# Side-chain changes in a minibinder against a DUF3127 protein

An exposed β-strand edge poses a mixed chemical problem: its backbone offers hydrogen bonds, while the charged and aromatic side chains around it call for different kinds of partner. Here that site belongs to a DUF3127 domain-containing protein from Bacteroidota, and the binder has 85 residues. All structures and binding outcomes below are computed, and none is measured.

Target sequence: MNLEITGKVVQLGQRQTGEGRNGPWVKQELIIESEDQYPRKVCLMCWGERSDEAKTFVPGEKIKAGINIESREYNGRWFTDVKVWKFEKVSSAPVASALNEPPYPEDFTENQSMEDDLPF

Starting binder: GPSDAEIARRARGAVERARRAITAPNEEYIVSLGAGMSPDETERTARAIAREARRQGFAAEVLPYSPELSPHPDAPLLVRIRPRQ

The predicted pose of the binder on its target:
Amino acid sequence: MNLEITGKVVQLGQRQTGEGRNGPWVKQELIIESEDQYPRKVCLMCWGERSDEAKTFVPGEKIKAGINIESREYNGRWFTDVKVWKFEKVSSAPVASALNEPPYPEDFTENQSMEDDLPF
Amino acid sequence: GPSDAEIARRARGAVERARRAITAPNEEYIVSLGAGMSPDETERTARAIAREARRQGFAAEVLPYSPELSPHPDAPLLVRIRPRQ
Repeated sequence: MNLEITGKVVQLGQRQTGEGRNGPWVKQELIIESEDQYPRKVCLMCWGERSDEAKTFVPGEKIKAGINIESREYNGRWFTDVKVWKFEKVSSAPVASALNEPPYPEDFTENQSMEDDLPF
Repeated sequence: GPSDAEIARRARGAVERARRAITAPNEEYIVSLGAGMSPDETERTARAIAREARRQGFAAEVLPYSPELSPHPDAPLLVRIRPRQ
């Protein structure tokens, strides 16, 4: 199943680390909100390297993530996670006016216009 | 089974790793125990870790497995280590 979700970053949630028989692990919650008529918050569960990626986002930033929805039963209760397996770049727009922007080092003026993979 | 000294050394190691991992007041560190261990060794190790964590100024609880706290369902016991307060 190939599910994707898009939303604006609200905040980081709980971070947990630990260890067990299979070595160390880390997980990080990332809260996003959908940008439709009826916005909804979704808690994304980020493990391992995804937890480090999650910390790089700032509130208000639009992101797109590939997700798996998984549930586990324990003592008659079901626990569901929306797990991120990748973060994707969200398309951005115009390149034509980049030459008139303030002289910031590289990434600040990121001018990705419309097209999928084509920077113009 | 392992001596008390060996268990104490393991406990100091686990708490040292917790100290390095906890970087904010709302973080916690989970040590999952019991997979591949006898029940007696599991209990002794859990108690030693909790004692050592408390000695070093952490809050510590010995808890049964739950899916919200641990990804290891085959490890029936865990120690949750948190900053005090």

The binder's first strand pairs with target Thr17 and Glu19, and its first helix supplies Arg17 for a salt bridge to that glutamate. A binder loop spanning Tyr65 to His72 meets target Trp25, Trp47, Tyr74 and Phe79. Each mutant is compared with its parent, the best design up to that point.

## 1. V31S, P71S and D74N

In the binder, strand residue Val31 rests against target Glu19, loop residue Pro71 lies on target Trp25 and Trp47, and Asp74 grazes target Arg21. Together the changes are predicted to diminish binding greatly, and they are dropped. Both serines make only marginal contact, as does Asn74. Lost nonpolar packing is a likely cause, though no single change can be blamed.

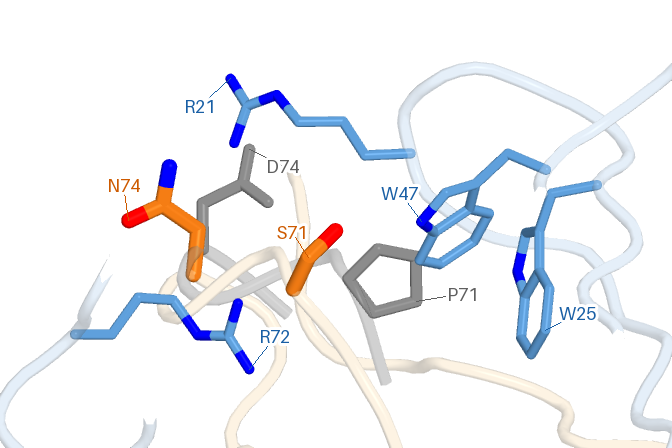
P71S and D74N near target Arg21, Trp25, Trp47 and Arg72, with old side chains gray, new ones orange and target residues blue. Each close-up shows one of several predicted models, with close polar atoms joined by dashes; the text follows the consensus of the predictions, so the two can differ.

## 2. A14M and E27D

Ala14, in the binder's first helix, skims target Glu19, while strand residue Glu27 leans on target Arg15. Predicted affinity is essentially unchanged, so the parent stays. Met14 adds no real packing, and Asp27 still meets Arg15, suggesting that a shorter acid serves about equally well.

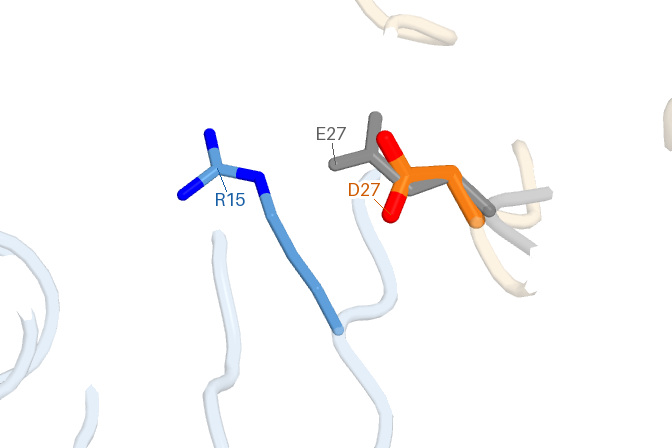
E27D beside target Arg15.

## 3. N26P and E28D

Binder loop residue Asn26 lightly contacts target Arg15, and strand residue Glu28 both packs against and hydrogen-bonds to target Gln16. The pair is computed to be unfavorable and is discarded. Asp28 retains the backbone bonds to target Thr17 but loses Gln16, and Pro26 has no lasting contact. The acid's shorter reach may be responsible, as may proline's constraint on the backbone.

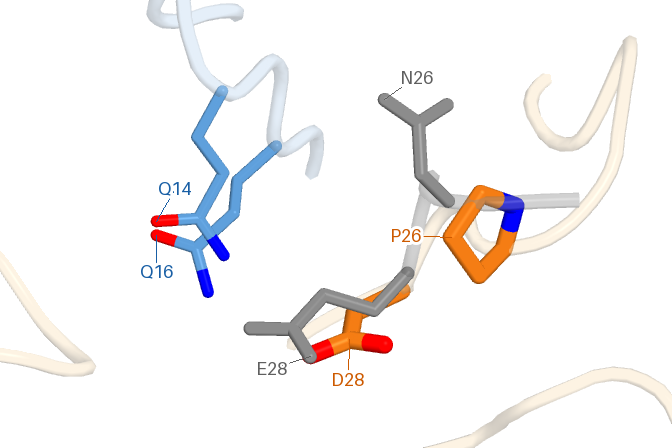
E28D and N26P with target Gln14 and Gln16.

## 4. H72D and P73R

In the binder's loop, His72 sits against target Gly20, and Pro73 has no consistent partner. Predicted affinity increases, and both changes pass into the new parent. Asp72 hydrogen-bonds to target Asn22 and Trp25, whereas Arg73 forms no stable contact. A carboxylate suits amide and indole NH donors, which may explain the gain, although replacing the proline could also help the loop settle.

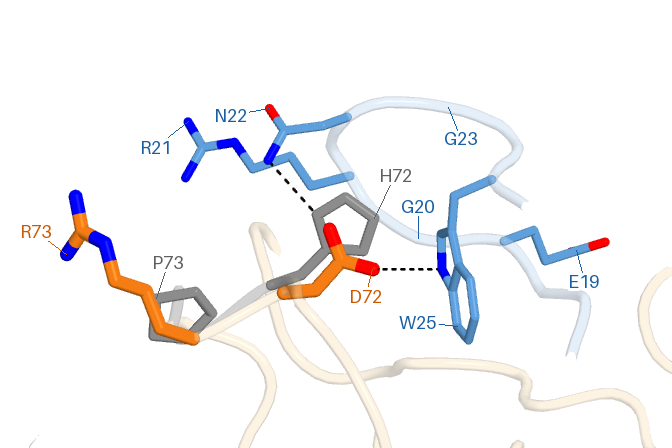
H72D and P73R beside target Gly20, Arg21, Asn22 and Trp25.

## 5. P67Y

Binder loop residue Pro67 nestles against target Tyr74 and Phe79, with its backbone hydrogen-bonded to target Arg72. The predicted effect is negative, so proline remains. Tyr67 meets both rings, reaches target Phe120 and bonds to target Asp81, but the Arg72 bond disappears. Binder Glu68 also leaves Phe79, and binder Asp72 releases target Trp25. Proline's rigidity may organize the loop in a way that added contacts cannot replace.

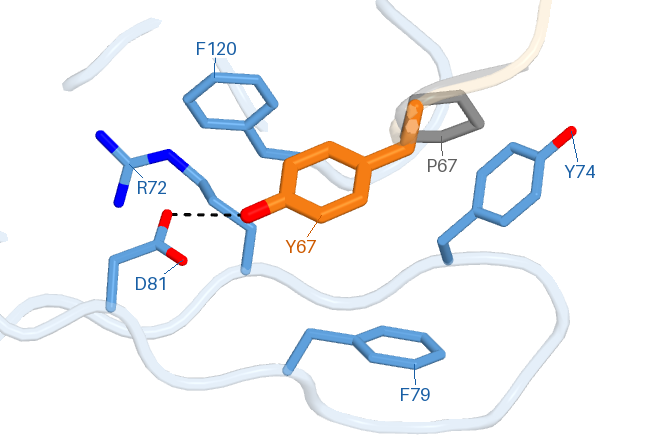
P67Y among target Arg72, Tyr74, Phe79, Asp81 and Phe120, with the old binder superposed on the new pose.

## 6. E27K and S66M

Glu27 in the binder's strand adjoins target Arg15, while loop residue Ser66 has no regular target contact. This mutant is computed to be strongly unfavorable and is set aside. Lys27 scarcely reaches Arg15, Met66 finds no partner, and binder Asp72 loses its bonds to target Asn22 and Trp25. Repulsion between lysine and arginine is plausible, but the methionine may also disturb the loop.

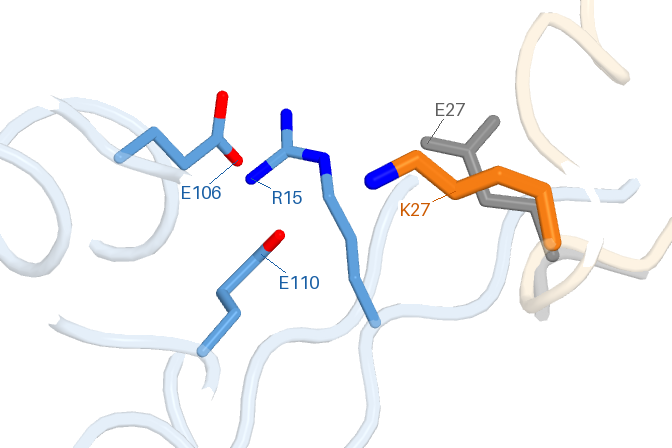
E27K with target Arg15, Glu106 and Glu110, the old binder overlaid on the new pose.

## 7. A24G, S66R and E68D

Of these binder loop residues, only Glu68 steadily engages the target, lying against Phe79 and bonding through its backbone to Lys27. The combination is predicted to boost binding and becomes the parent. Asp68 keeps the Lys27 bond without the Phe79 packing, while Gly24 and Arg66 make no lasting contact. Binder Asn26 gains hydrogen bonds to the backbone of target Gly13 and Arg15, although binder Asp72 loses its bond to target Trp25. Glycine's flexibility may let the strand pairing extend, but its contribution is not isolated.

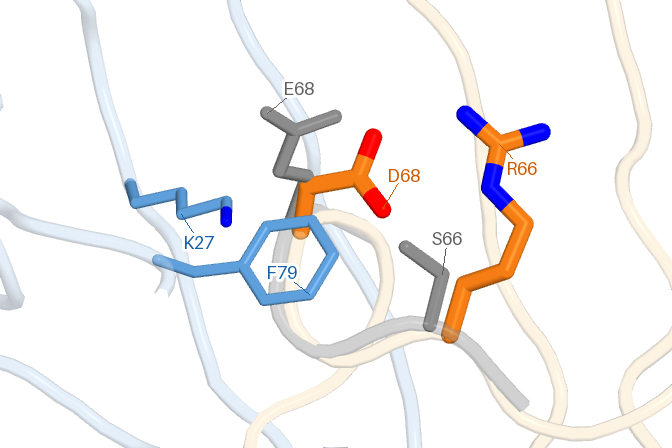
E68D and S66R with target Lys27 and Phe79.

## 8. L69I

Leu69, in the binder's loop, only brushes target Gln16 and Trp25. The predicted effect is positive, and Ile69 is carried forward. Its backbone now hydrogen-bonds to target Lys27, while binder Glu28 stops packing against Gln16. Because isoleucine branches close to the main chain, it may favor a loop shape that presents a carbonyl to the lysine.

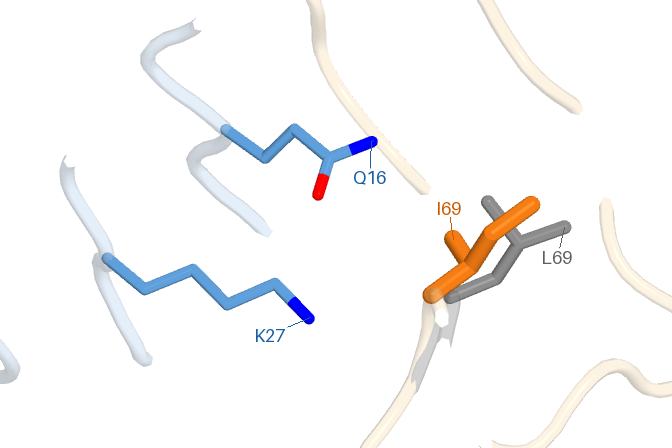
L69I near target Gln16 and Lys27.

## 9. D74H

In this parent, binder loop residue Asp74 forms a salt bridge with target Arg21. The change is computed to be neutral and is not adopted. His74 hardly contacts the arginine, and binder Asp72 trades its bond to target Asn22 for one to the Arg21 backbone. The salt bridge appears dispensable, perhaps because water competes for it.

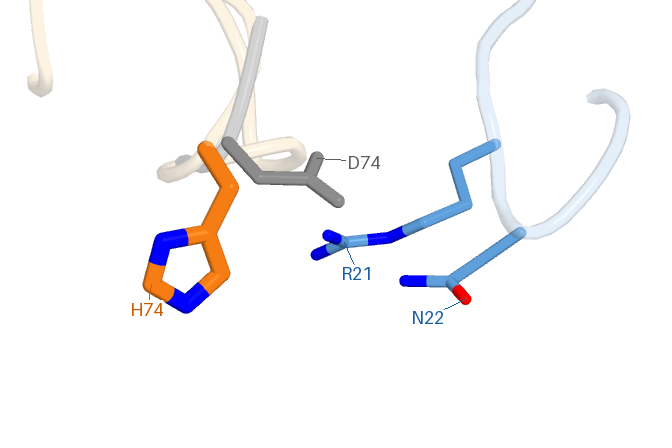
D74H beside target Arg21 and Asn22.

## 10. D68S

Binder loop residue Asp68 bonds through its backbone to target Lys27. With serine, predicted affinity decreases, so the aspartate is kept. The backbone bond survives, and binder Glu28 regains packing against target Gln16, so the contacts do not explain the result. Losing a negative charge near the target's basic residues is one possibility.

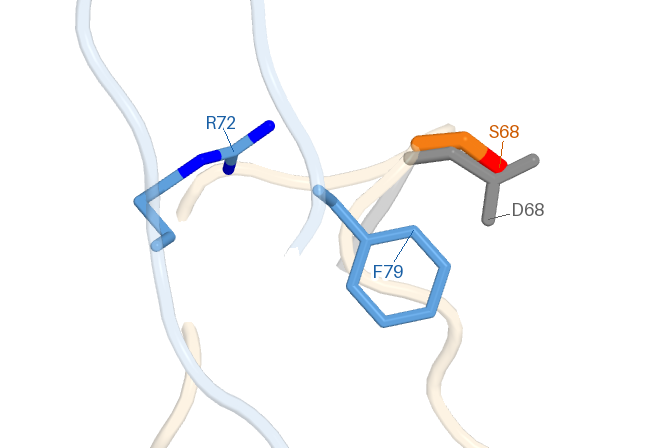
D68S with target Arg72 and Phe79.

## 11. S70P

Ser70 of the binder's loop makes glancing contact with target Trp25. Proline here is predicted to diminish binding sharply, and the parent stands. Pro70 packs against target Trp25 and Trp47, but the bonds from binder Ile69 to target Lys27 and from binder Asp72 to target Asn22 vanish. The ring probably imposes a backbone geometry that displaces its neighbors.

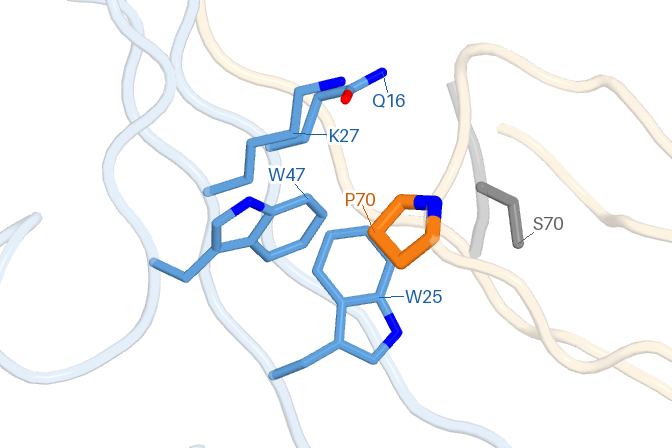
S70P among target Gln16, Trp25, Lys27 and Trp47.

## 12. R12A, A14V and Q56R

These changes lie in the binder's helices, where Ala14 grazes target Glu19 and neither Arg12 nor Gln56 holds a target contact. Predicted binding stays about level, and none is retained. Val14 now presses on Glu19 while binder Val31 ceases to, so one contact may simply replace another. Ala12 and Arg56 remain unengaged.

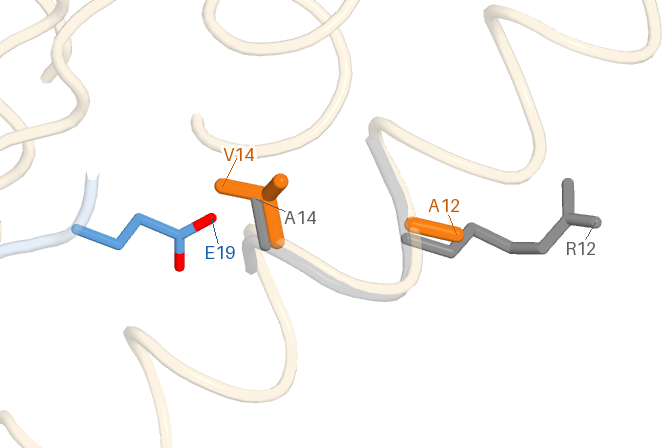
A14V and R12A with target Glu19.

## 13. A35S

Ala35, in the loop after the binder's first strand, rests on target Arg21. The predicted effect is negligible, leaving the parent in place. Ser35 makes the same contact, and its hydroxyl apparently finds nothing on the target to bond with.

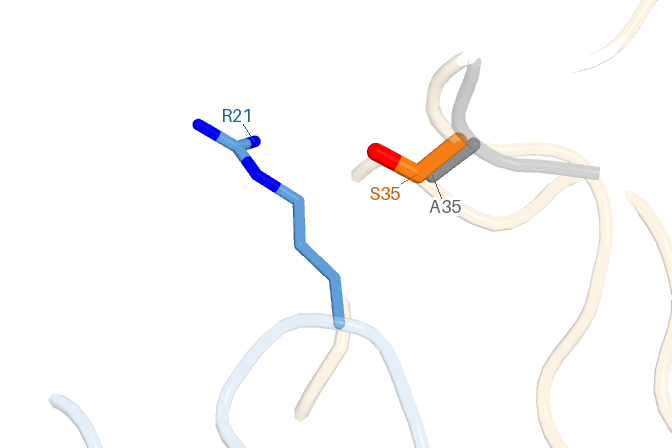
A35S beside target Arg21.

## 14. P67Q

Binder Pro67 still lies against target Tyr74 and Phe79 and accepts a backbone hydrogen bond from target Arg72. Predicted affinity decreases steeply, and the change is rejected. Gln67 packs only against Arg72, and binder Tyr65 also loses Tyr74. A flexible polar chain probably supplies neither the loop constraint of proline nor the nonpolar surface that tyrosine offers in mutant 5.

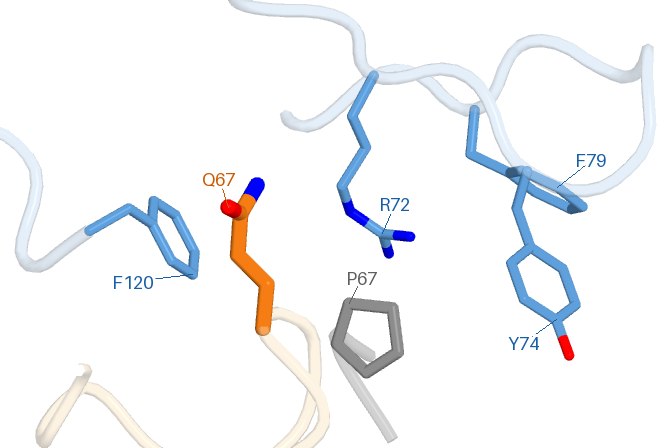
P67Q with target Arg72, Tyr74, Phe79 and Phe120.

## 15. E27Y, P67Y and I69W

In the binder, Glu27 contacts target Arg15, Pro67 covers target Tyr74 and Phe79, and the Ile69 backbone bonds to target Lys27. The set is computed to be highly unfavorable and goes no further. Tyr27 keeps the Arg15 contact, but Tyr67 packs only against target Arg72, and Trp69 loses the Lys27 bond. Bulky rings may distort the loop, although the separate effects are unresolved.

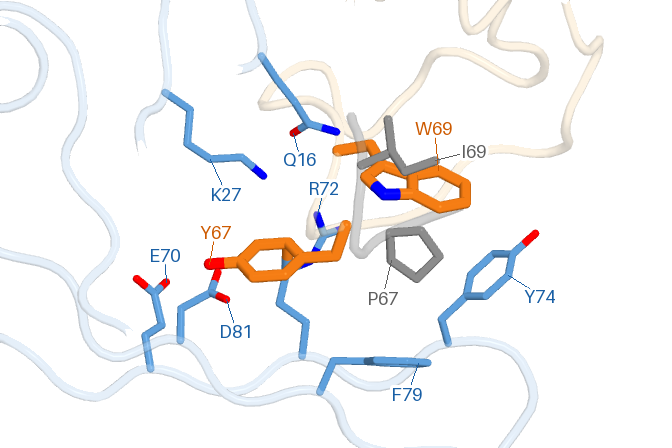
P67Y and I69W among target Gln16, Lys27, Arg72, Tyr74 and Phe79.

## 16. E27A and R73H

Binder strand residue Glu27 lies along target Arg15, and loop residue Arg73 skims target Arg72 and Glu73. Predicted affinity hardly moves, so the parent is retained. Ala27 and His73 make only faint contacts, and binder Asn26 loses target Gly13 and Gln14. An acid at position 27 thus seems unnecessary, and its removal alone is unlikely to explain mutants 6 and 15.

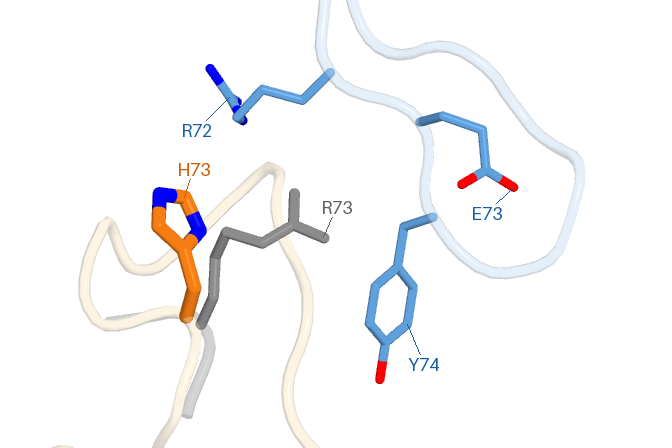
R73H near target Arg72, Glu73 and Tyr74.

## 17. A14R, Y65H and P71W

Binder helix residue Ala14 just reaches target Glu19. In the binder's loop, Tyr65 meets target Tyr74, and Pro71 meets target Trp25 and Trp47. The predicted effect is strongly negative, and the changes are not kept. Arg14 gains a salt bridge to Glu19 and His65 holds Tyr74, but Trp71 loses Trp25, and binder Asn26 and Glu28 stop packing against target Gln14. As in mutant 1, replacing Pro71 is a plausible cause, though neither mutant tests it alone.

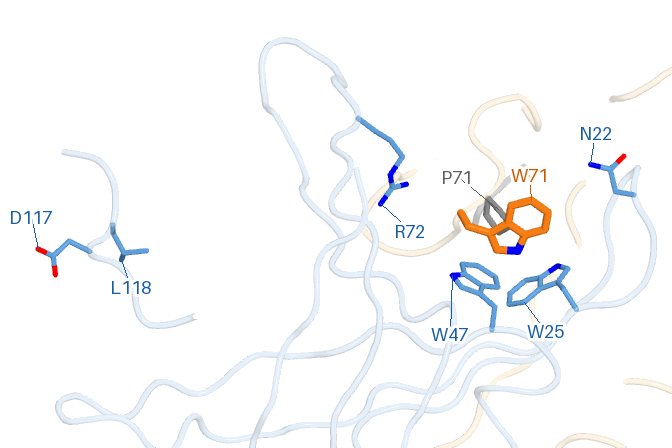
P71W with target Asn22, Trp25, Trp47 and Arg72.

## The resulting design and what the target favors

Mutant 8 is the best design overall, with predicted binding far better than that of the starting binder. It carries A24G, S66R, E68D, L69I, H72D and P73R.

Final binder: GPSDAEIARRARGAVERARRAITGPNEEYIVSLGAGMSPDETERTARAIAREARRQGFAAEVLPYRPDISPDRDAPLLVRIRPRQ

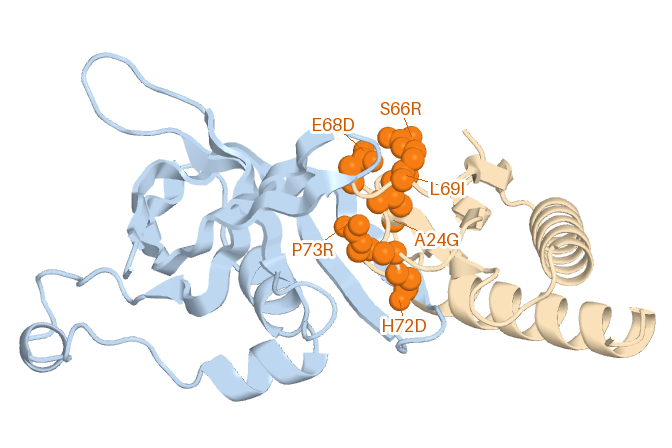
The whole final complex, with the target pale blue, the binder pale orange and side chains that differ from the start as orange spheres.

The predictions favor a binder that pairs with the target's strand edge, using the backbones of Asn26, Glu28, Ile30 and Ser32 against target Arg15, Thr17 and Glu19. Binder position 28 appears to need a polar side chain long enough to reach target Gln14 and Gln16. Binder Arg17, Tyr29 and Val31 surround target Glu19 with positive charge, a hydrogen bond and packing, while nonpolar Ile30 lies on target Trp25.

In the binder's loop, the predictions favor compact, rigid residues against the aromatic rings: Pro67, supported by Tyr65, at the target's Tyr74 and Phe79 patch and, less certainly, Pro71 at target Trp25 and Trp47. They also favor an acid at 68, β-branched isoleucine at 69, and a short hydrogen-bond acceptor such as Asp72 facing target Asn22 and Trp25. Binder positions 14, 35 and 74 tolerate some variation, as does 27, although lysine there is suspect.

The changes to avoid are replacing Pro67 or Pro71, adding proline at 70, and crowding the loop with large aromatic side chains. In these models, new contacts do not compensate when the loop's existing packing and hydrogen bonds come apart.